# Mutating a nanobody against a MaoC family dehydratase

A glutamate on a short loop was the landmark of this site, a place where both the framework and CDR2 of the starting nanobody met the target. That target was a MaoC family dehydratase from Hyphomicrobiales, and most of the surrounding site lay along its strands.

Target sequence: MYQVGHEFSKPYVFTAENIRRFAEEAGDDNPYHRDETKAAASRFGGIIASGPHMSAVLMAVCASSMAGKRDGVGLDFNFRFIKAIPAGTSTSLAWTVTGIEPHAGLKGDLVTLDGRIVDEAGKVYVTCQARTVVWPDKAGV

Starting nanobody: DVQLQASGGGSVQAGGSLRLSCVASQNVYRFAVTGWYRQVPGSQRERVALIFATRIIYAGSVEGRFTISRDNAKNSIYLQMNNLKPEDSAVYYCRANNDREYWGQGTQVTVSS

The predicted pose of the binder on its target:
């Protein structure tokens, strides 16, 4: 589980519906996430996912990798938004462990990870560098 | 920056095997997408095999005959090509993609009937 090079992922389809729903929940009024007519007239040619939506679903995969196994917290996530994601795009939300070292201050492991949103055509939409702390020794206290 | 060096091409009879290698100048697990493409003169490069996320995809024409793999310790991506056919003759390029796209210099595969 916690070794450099370990990978995990989840399939995710960005639909016009879930894009709109996320924008409504977040209070994001940008018409490119809600208004098919305005989005169709835009340079994107249709509805696109918002940055916050892309970030949230990618982060959730990282957070869920720890669920029910160990306690963990995110320290920071640094996102790069490379390509817009059109509605209808099937993607994979993926993470790779890139580093593990002791975190003396929090008495856990500092786990660094690279995250990305990709599709089957080999397009990369988002990358993320993350630092998290995981408490593998919590049960041994 | 990132450099990819492809090797392992050569000449082989139909039905034979070759293993292509691509060595990266940094850790291959740091790329979101890695894979192999091929090109015959006068055509565009076509996808042969990709590793993305935890999934692998092959072109239909090579499925069952080619196997892509990755060795993180050696920063390498491999393409094992079995039961080679004359139509597999091409220059094979490895590719790595993250926030930027990187290509190897290519390695020639020639399959005789």
């Amino acid at each position: 589980m916690y070794q450099v090079g370990h990978e995990f992922s989840k399939p995710y389809v960005f639909t016009a519906e879930n894009i709109r729903r996320f924008a409504e929940e977040a209070g994001d009024d940008n018409p490119y996430h809600r208004d098919e007519t305005k989005a169709a007239a835009s340079r994107f040619g249709g509805i696109i996912a918002s940055g916050p939506h892309m970030s949230a679903v990618l982060m959730a995969v990282c957070a869920s990798s720890m669920a029910g196994k160990r306690d963990g917290v995110g320290l920071d996530f640094n996102f790069r938004f490379i390509k817009a994601i059109p509605a209808g795009t099937s993607t994979s939300l993926a993470w790779t462990v890139t580093g593990i070292e002791p975190h003396a201050g929090l008495k856990g492991d500092l786990v660094t990870l690279d995250g990305r949103i990709v599709d089957e055509a080999g397009k990369v939409y988002v990358t993320c560098q993350a630092r998290t702390v995981v408490w593998p020794d919590k049960a041994g206290v | 920056d990132v450099q990819l060096q492809a090797s392992g091409g050569g000449s082989v009879q139909a039905g034979g095997s070759l293993r292509l290698s691509c060595v990266a100048s940094q850790n291959v697990y740091r790329f979101a997408v890695t894979g192999w493409y091929r090109q015959v003169p006068g055509s565009q490069r076509e996808r042969v095999a990709l590793i993305f996320a935890t999934r692998i995809i092959y072109a239909g024409s090579v499925e069952g005959r080619f196997t892509i793999s990755r060795d993180n310790a050696k920063n390498s991506i491999y393409l094992q090509m079995n039961n080679l056919k004359p139509e597999d003759s091409a220059v094979y390029y490895c590719r790595a993609n993250n926030d930027r796209e990187y290509w190897g210099q290519g390695t020639q595969v020639t399959v005789s009937s």

All structures and effects on binding described here were computed predictions, with no laboratory test behind them. Residues are numbered sequentially along each chain, without an antibody numbering scheme.

At the start, the nanobody's Arg47, Phe52, Arg55 and Ile57 gathered around that glutamate, Glu120. CDR1 lay across the target's Val4, Thr98, Asp114 and Arg116, while CDR3 reached its Val124 and Arg80. A script made each candidate by mutating the best design so far, called the parent.

1. I57L/N97S ranked about level with the parent. In CDR2, Ile57 had rested against the target's Glu120, which leucine only grazed. In CDR3, the shorter serine lost Asn97's hydrogen bond to the target's Gly122 backbone and most of its contact with Val124. These contacts seemed dispensable in this setting, but with nothing gained, the starting design remained the parent.

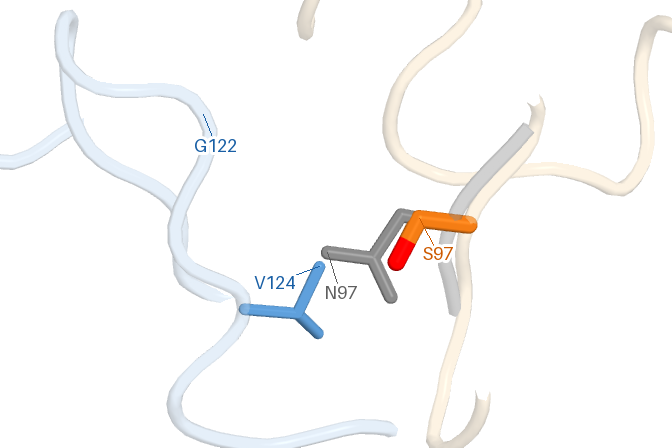
N97S beside the target's Gly122 and Val124, with the old side chain gray, the new one orange and target residues blue. The close-ups each come from a single predicted structure, whose polar contacts are dashed; the discussion ignores those that don't recur across predictions.

2. R30S/L50I ranked far lower, and the nanobody could no longer be placed reliably. Arg30 in CDR1 had lain against the target's Thr98 and formed a salt bridge with Asp114, whereas Leu50 in CDR2 had only brushed the Glu120 loop. Serine has neither arginine's reach nor its charge, making R30S the likelier culprit, although this pair could not establish that.

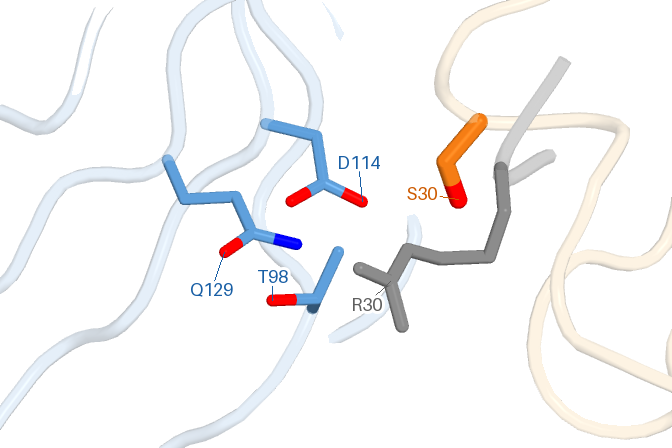
R30S with the target's Thr98, Asp114 and Gln129.

3. With R55K/D99G, the modelled interface improved, and this candidate became the parent. Arg55 in CDR2 had made a salt bridge to the target's Glu120, as had Asp99 in CDR3 to its Arg80. Both vanished, along with Asn97's hydrogen bond. Lys55 now skimmed the target's Ser92, and Gly99 its Ile82 and Thr127. The contacts did not explain the gain.

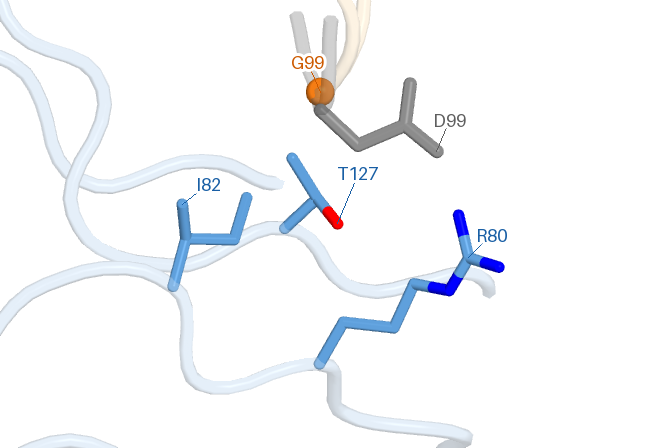
D99G near the target's Arg80, Ile82 and Thr127.

4. A32G/A53I ranked far below the parent and gave no dependable complex. Ala32 in CDR1 had nestled against the target's Arg116 and Val124, and the backbone of Ala53 in CDR2 had hydrogen-bonded to its Ser9. Glycine removed a packing methyl group, while the branched isoleucine may have crowded the target's strand. Either could have been responsible.

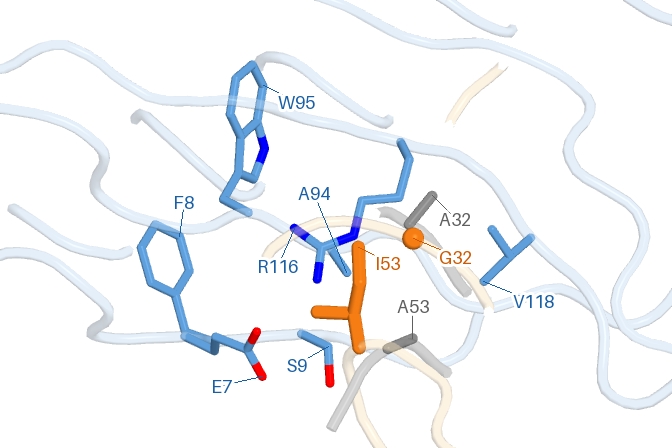
A32G/A53I laid onto the parent's pose, among target residues including Glu7, Ser9, Arg116 and Val118.

5. F52L ranked higher and was carried forward. The CDR2 phenylalanine had spanned the target's Val118, Asp119 and Glu120, while leucine kept only Val118. Elsewhere, Lys55 gained a salt bridge to Glu120, Ala53 met the target's Glu7, and Phe31 made a backbone hydrogen bond to its Arg116. A smaller hydrophobic side chain may have let the neighbouring residues settle closer.

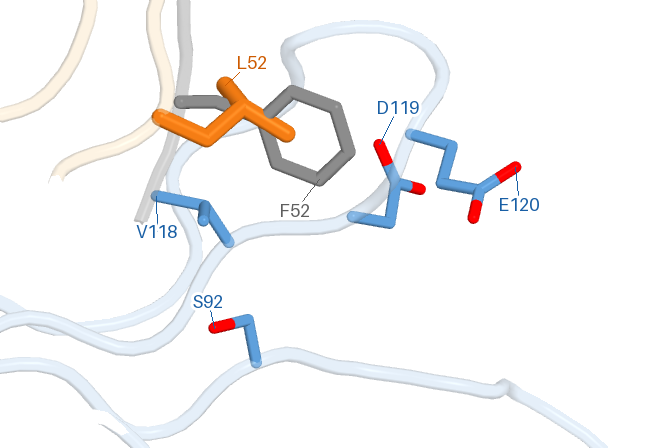
F52L with the target's Ser92, Val118, Asp119 and Glu120.

6. A32S/K55E made the modelled interface deteriorate sharply. Ser32 stayed against the target's Arg116 but left Val124, and its CDR1 neighbours Tyr29, Arg30 and Phe31 also lost contacts. Glu55 found no stable partner where lysine had paired with the target's Glu120. Repulsion between the glutamates was a plausible cause, as was a polar hydroxyl in alanine's packing spot.

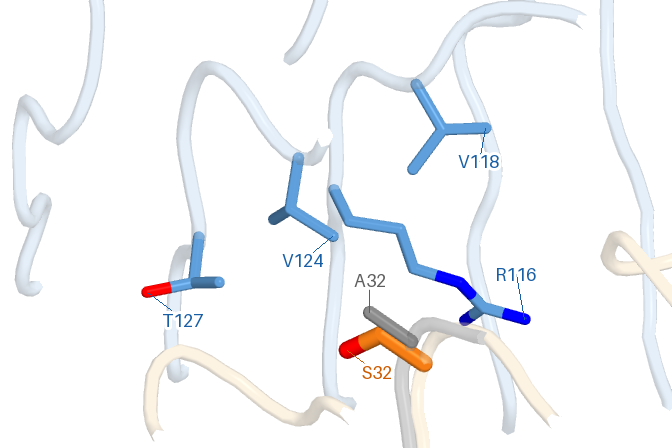
A32S beside the target's Arg116, Val118, Val124 and Thr127.

7. L50H/T54S ranked lower. Histidine, like leucine before it, made only glancing contact with the target's Glu120 loop. The visible change was at Thr54 in CDR2, which had leaned on the target's Glu7 and Phe8 and hydrogen-bonded to Ser9, whereas serine scarcely reached that strand. The cost could not be assigned to either mutation alone.

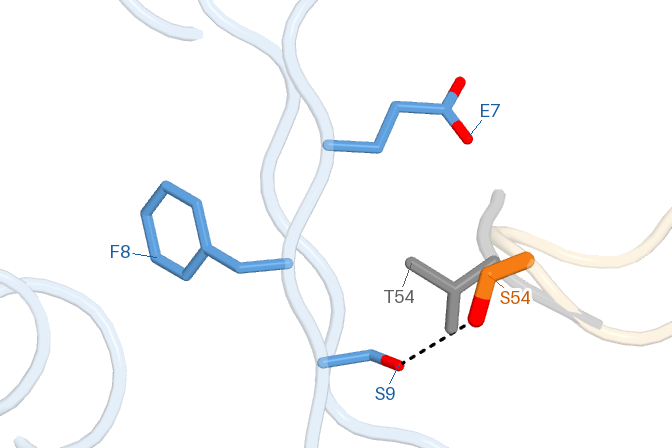
T54S alongside the target's Glu7, Phe8 and Ser9.

8. The L52T/N97L candidate ranked much lower, with no trustworthy placement on the target. Leu52 had sat against the target's Val118, and Asn97 against its Val124. Threonine may have been too short and polar to replace leucine, while Leu97 gave up a polar group. Offering a valine a greasier neighbour was not enough to make the pair work.

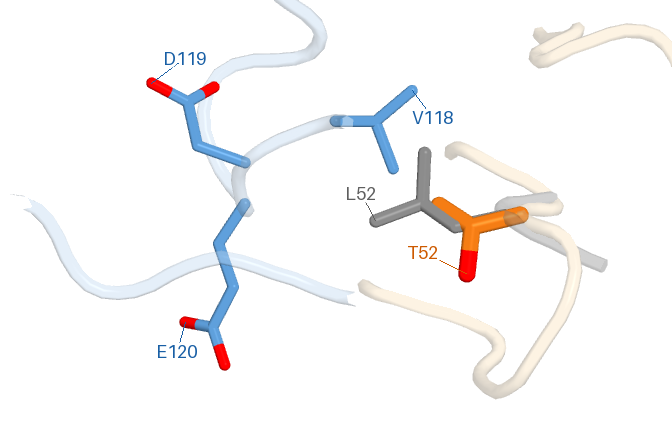
L52T overlaid on the parent's pose, with the target's Val118, Asp119 and Glu120.

9. R30N/L50W ranked far lower, leaving the nanobody's position uncertain. Neutral asparagine could not reproduce Arg30's salt bridge to the target's Asp114. Tryptophan, meanwhile, brought a large ring system to a spot where Leu50 had just skirted the target's Glu120, Ala121 and Gly122. Lost charge pairing, crowding or both could have caused the drop.

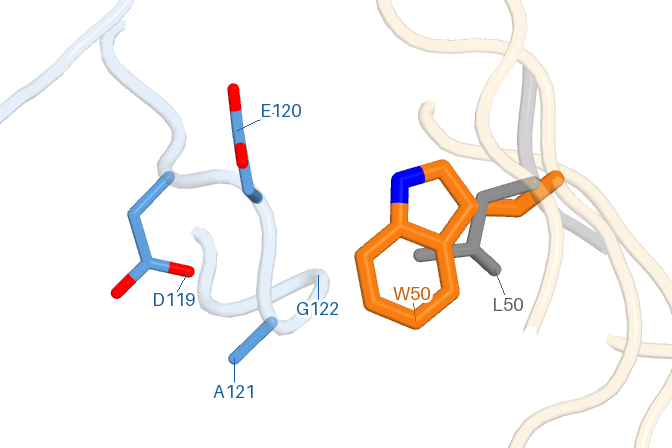
L50W placed on the parent's pose, beside the target's loop from Asp119 to Gly122.

10. K55R/N98K also ranked far lower and yielded no convincing complex. Lys55 had paired with the target's Glu120, while Asn98 in CDR3 had hardly met its Thr127. Arginine at 55 had made the same salt bridge in the starting design, so suspicion fell on the long, charged Lys98. Neither change was isolated, however, and the old contacts offered little explanation.

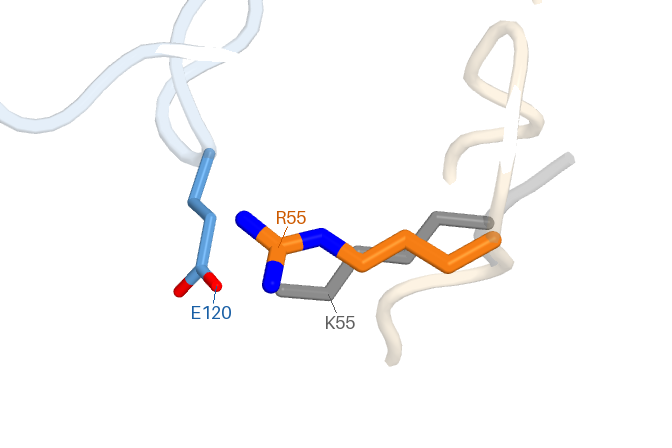
K55R laid onto the parent's pose, next to the target's Glu120.

11. R30S alone ranked far below the parent. Without the arginine's packing against the target's Thr98 and its salt bridge to Asp114, no reliable arrangement emerged. This isolated what candidate 2 had suggested: replacing this side chain was enough to undo the predicted complex, probably because its length and positive charge anchored CDR1.

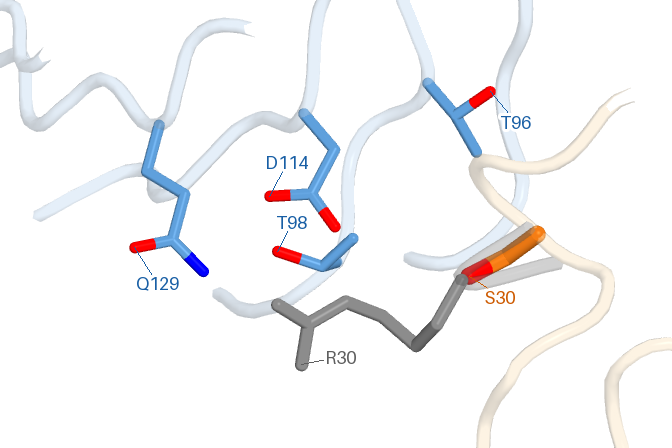
R30S with the target's Thr96, Thr98, Asp114 and Gln129.

12. Under G99S, the modelled interface deteriorated. Where glycine had only grazed the target, serine made a hydrogen bond to its Arg80, and the nanobody's Asn97 regained its bond to the Gly122 backbone. However, Val33 in CDR1 lost its packing against the target's Val124. The added hydrogen bonds may have come at the expense of the overall fit.

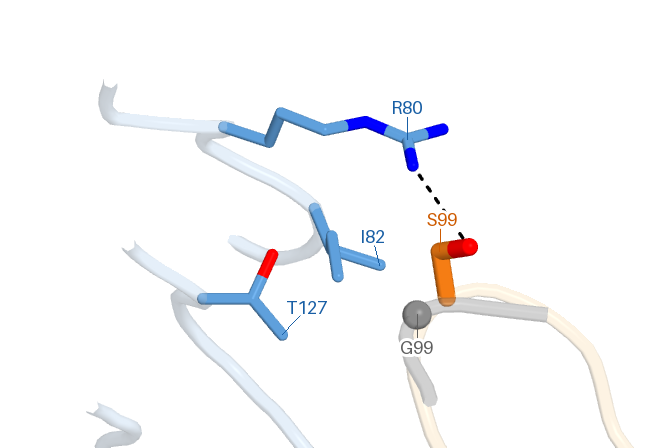
G99S near the target's Arg80, Ile82 and Thr127.

13. A32T/T54L ranked far lower, and no credible docked structure resulted. Both mutations enlarged residues already touching the target: Ala32 at its Arg116 and Val124, and Thr54 at its Glu7 and Phe8. Leucine also lacked a hydroxyl to offer the target's Ser9. Too much bulk at either position was a reasonable reading.

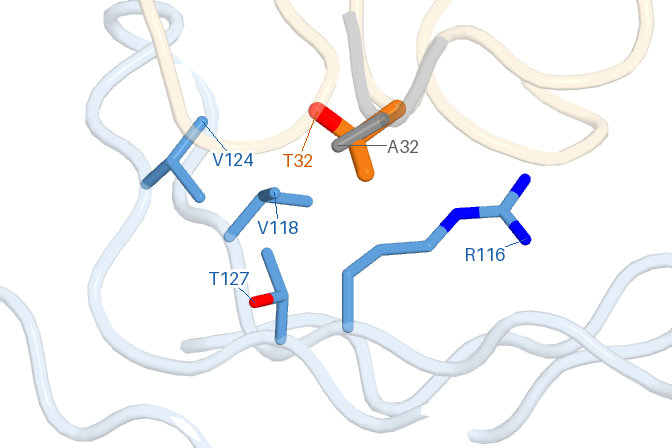
A32T overlaid on the parent's pose, with the target's Arg116, Val118, Val124 and Thr127.

14. G99Y caused a large deterioration in the modelled interface. Tyrosine lay against the target's Arg80 and Ile82, making fuller contact than glycine had, yet the nanobody's Val33 again came away from Val124. Together with the serine result, this suggested that CDR3 benefited from glycine's small size or backbone freedom more than from reaching Arg80.

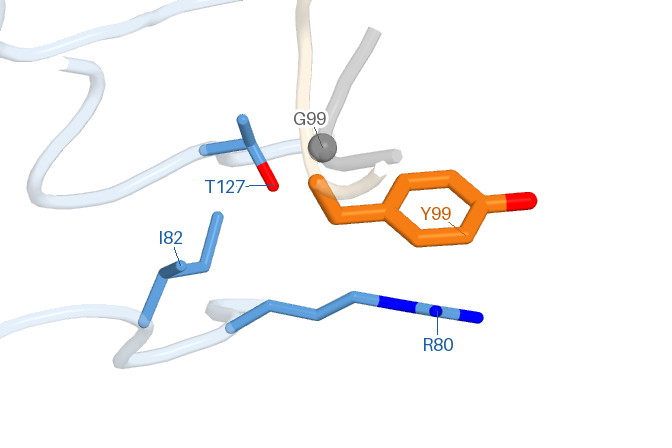
G99Y beside the target's Arg80, Ile82 and Thr127.

15. T54G/N97D ranked higher and became the parent. Gly54 gave up threonine's contacts except for a light touch on the target's Glu7, while Ala53 regained its backbone hydrogen bond to Ser9. Asp97 rested on the target's Val124, as asparagine had. Glycine may have eased the CDR2 backbone into place, but Phe31 lost its hydrogen bond and Val33 some of its packing, so the contacts explained the gain only partly. Neither mutation could take sole credit.

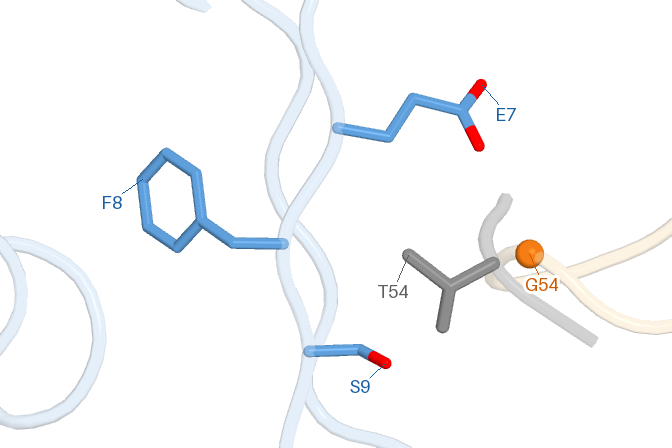
T54G alongside the target's Glu7, Phe8 and Ser9.

16. With L52I/D97S, the modelled interface deteriorated greatly. Ile52 kept contact with the target's Val118 and added Glu120, but Ser97 scarcely reached Val124, and Ala53 lost its bond to the target's Ser9. Isoleucine branches closer to the backbone than leucine and may have shifted CDR2. Serine at 97 had been tolerated in candidate 1, though here it also removed a charge.

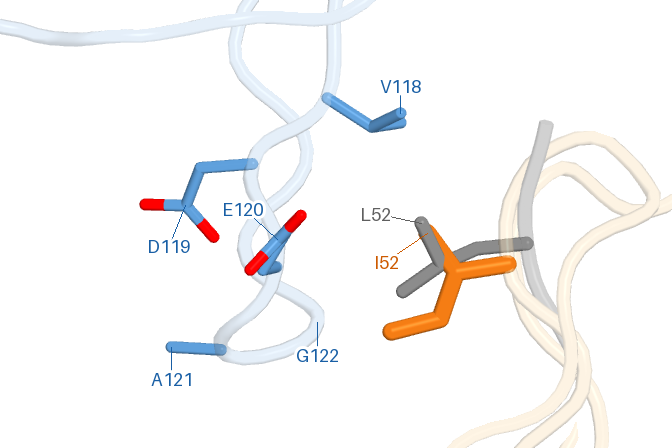
L52I with the target's residues from Val118 to Gly122.

17. R95S/D97Y ranked far lower, with no well-defined binding mode. Arg95 in CDR3 had donated a hydrogen bond to the target's Gly122 backbone, which serine was probably too short to reach. Tyrosine put a bulky ring where the compact Asp97 had met the target's Val124. Either change could have dislodged the loop.

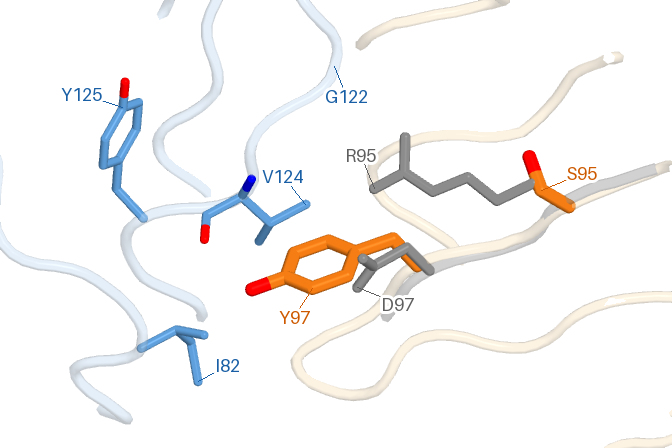
R95S/D97Y laid onto the parent's pose, with the target's Ile82, Gly122, Val124 and Tyr125.

Candidate 15 was the best design overall. It carried F52L/T54G/R55K/N97D/D99G, ranked far higher than the starting nanobody and had a confidently predicted interface.

Final nanobody: DVQLQASGGGSVQAGGSLRLSCVASQNVYRFAVTGWYRQVPGSQRERVALILAGKIIYAGSVEGRFTISRDNAKNSIYLQMNNLKPEDSAVYYCRADNGREYWGQGTQVTVSS

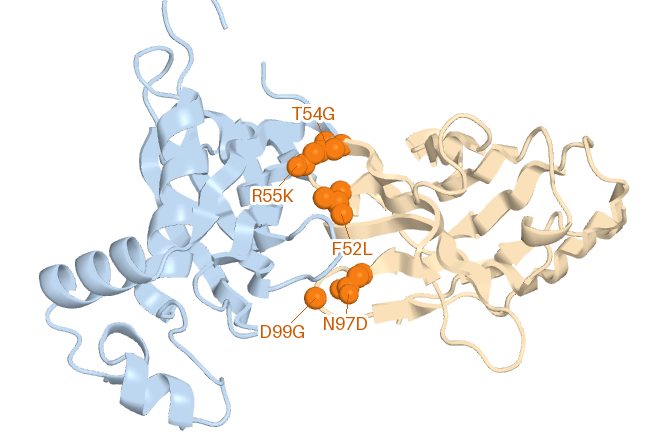
The whole final complex, with the target pale blue, the nanobody pale orange and side chains that differ from the start as orange spheres.

Against this target, the predictions favored a long, positive side chain at binder position 30, where arginine crossed the target's Thr98 and paired with Asp114. They preferred leucine to phenylalanine at 52, against the target's Val118, and glycine to serine or tyrosine at 99. Single mutations supported each of these preferences.

Paired mutations pointed, less firmly, to compact binder residues where the surfaces met closely: Ala32 against the target's Arg116, Ala53 and Gly54 along its strand from Glu7 to Ser9, and Asp97 at its Val124. The favored design also held the target's Glu120 loop with Lys55, Arg47 and Arg95, and paired Arg70 with the target's Glu7. The changes to avoid were shortening Arg30 to a neutral residue and, more tentatively, placing an acid opposite Glu120 or adding bulk at 32, 50, 53, 54 or 97. Above all, the predictions favored keeping the arginine anchor and a close fit over reaching for extra contacts at the target's Arg80.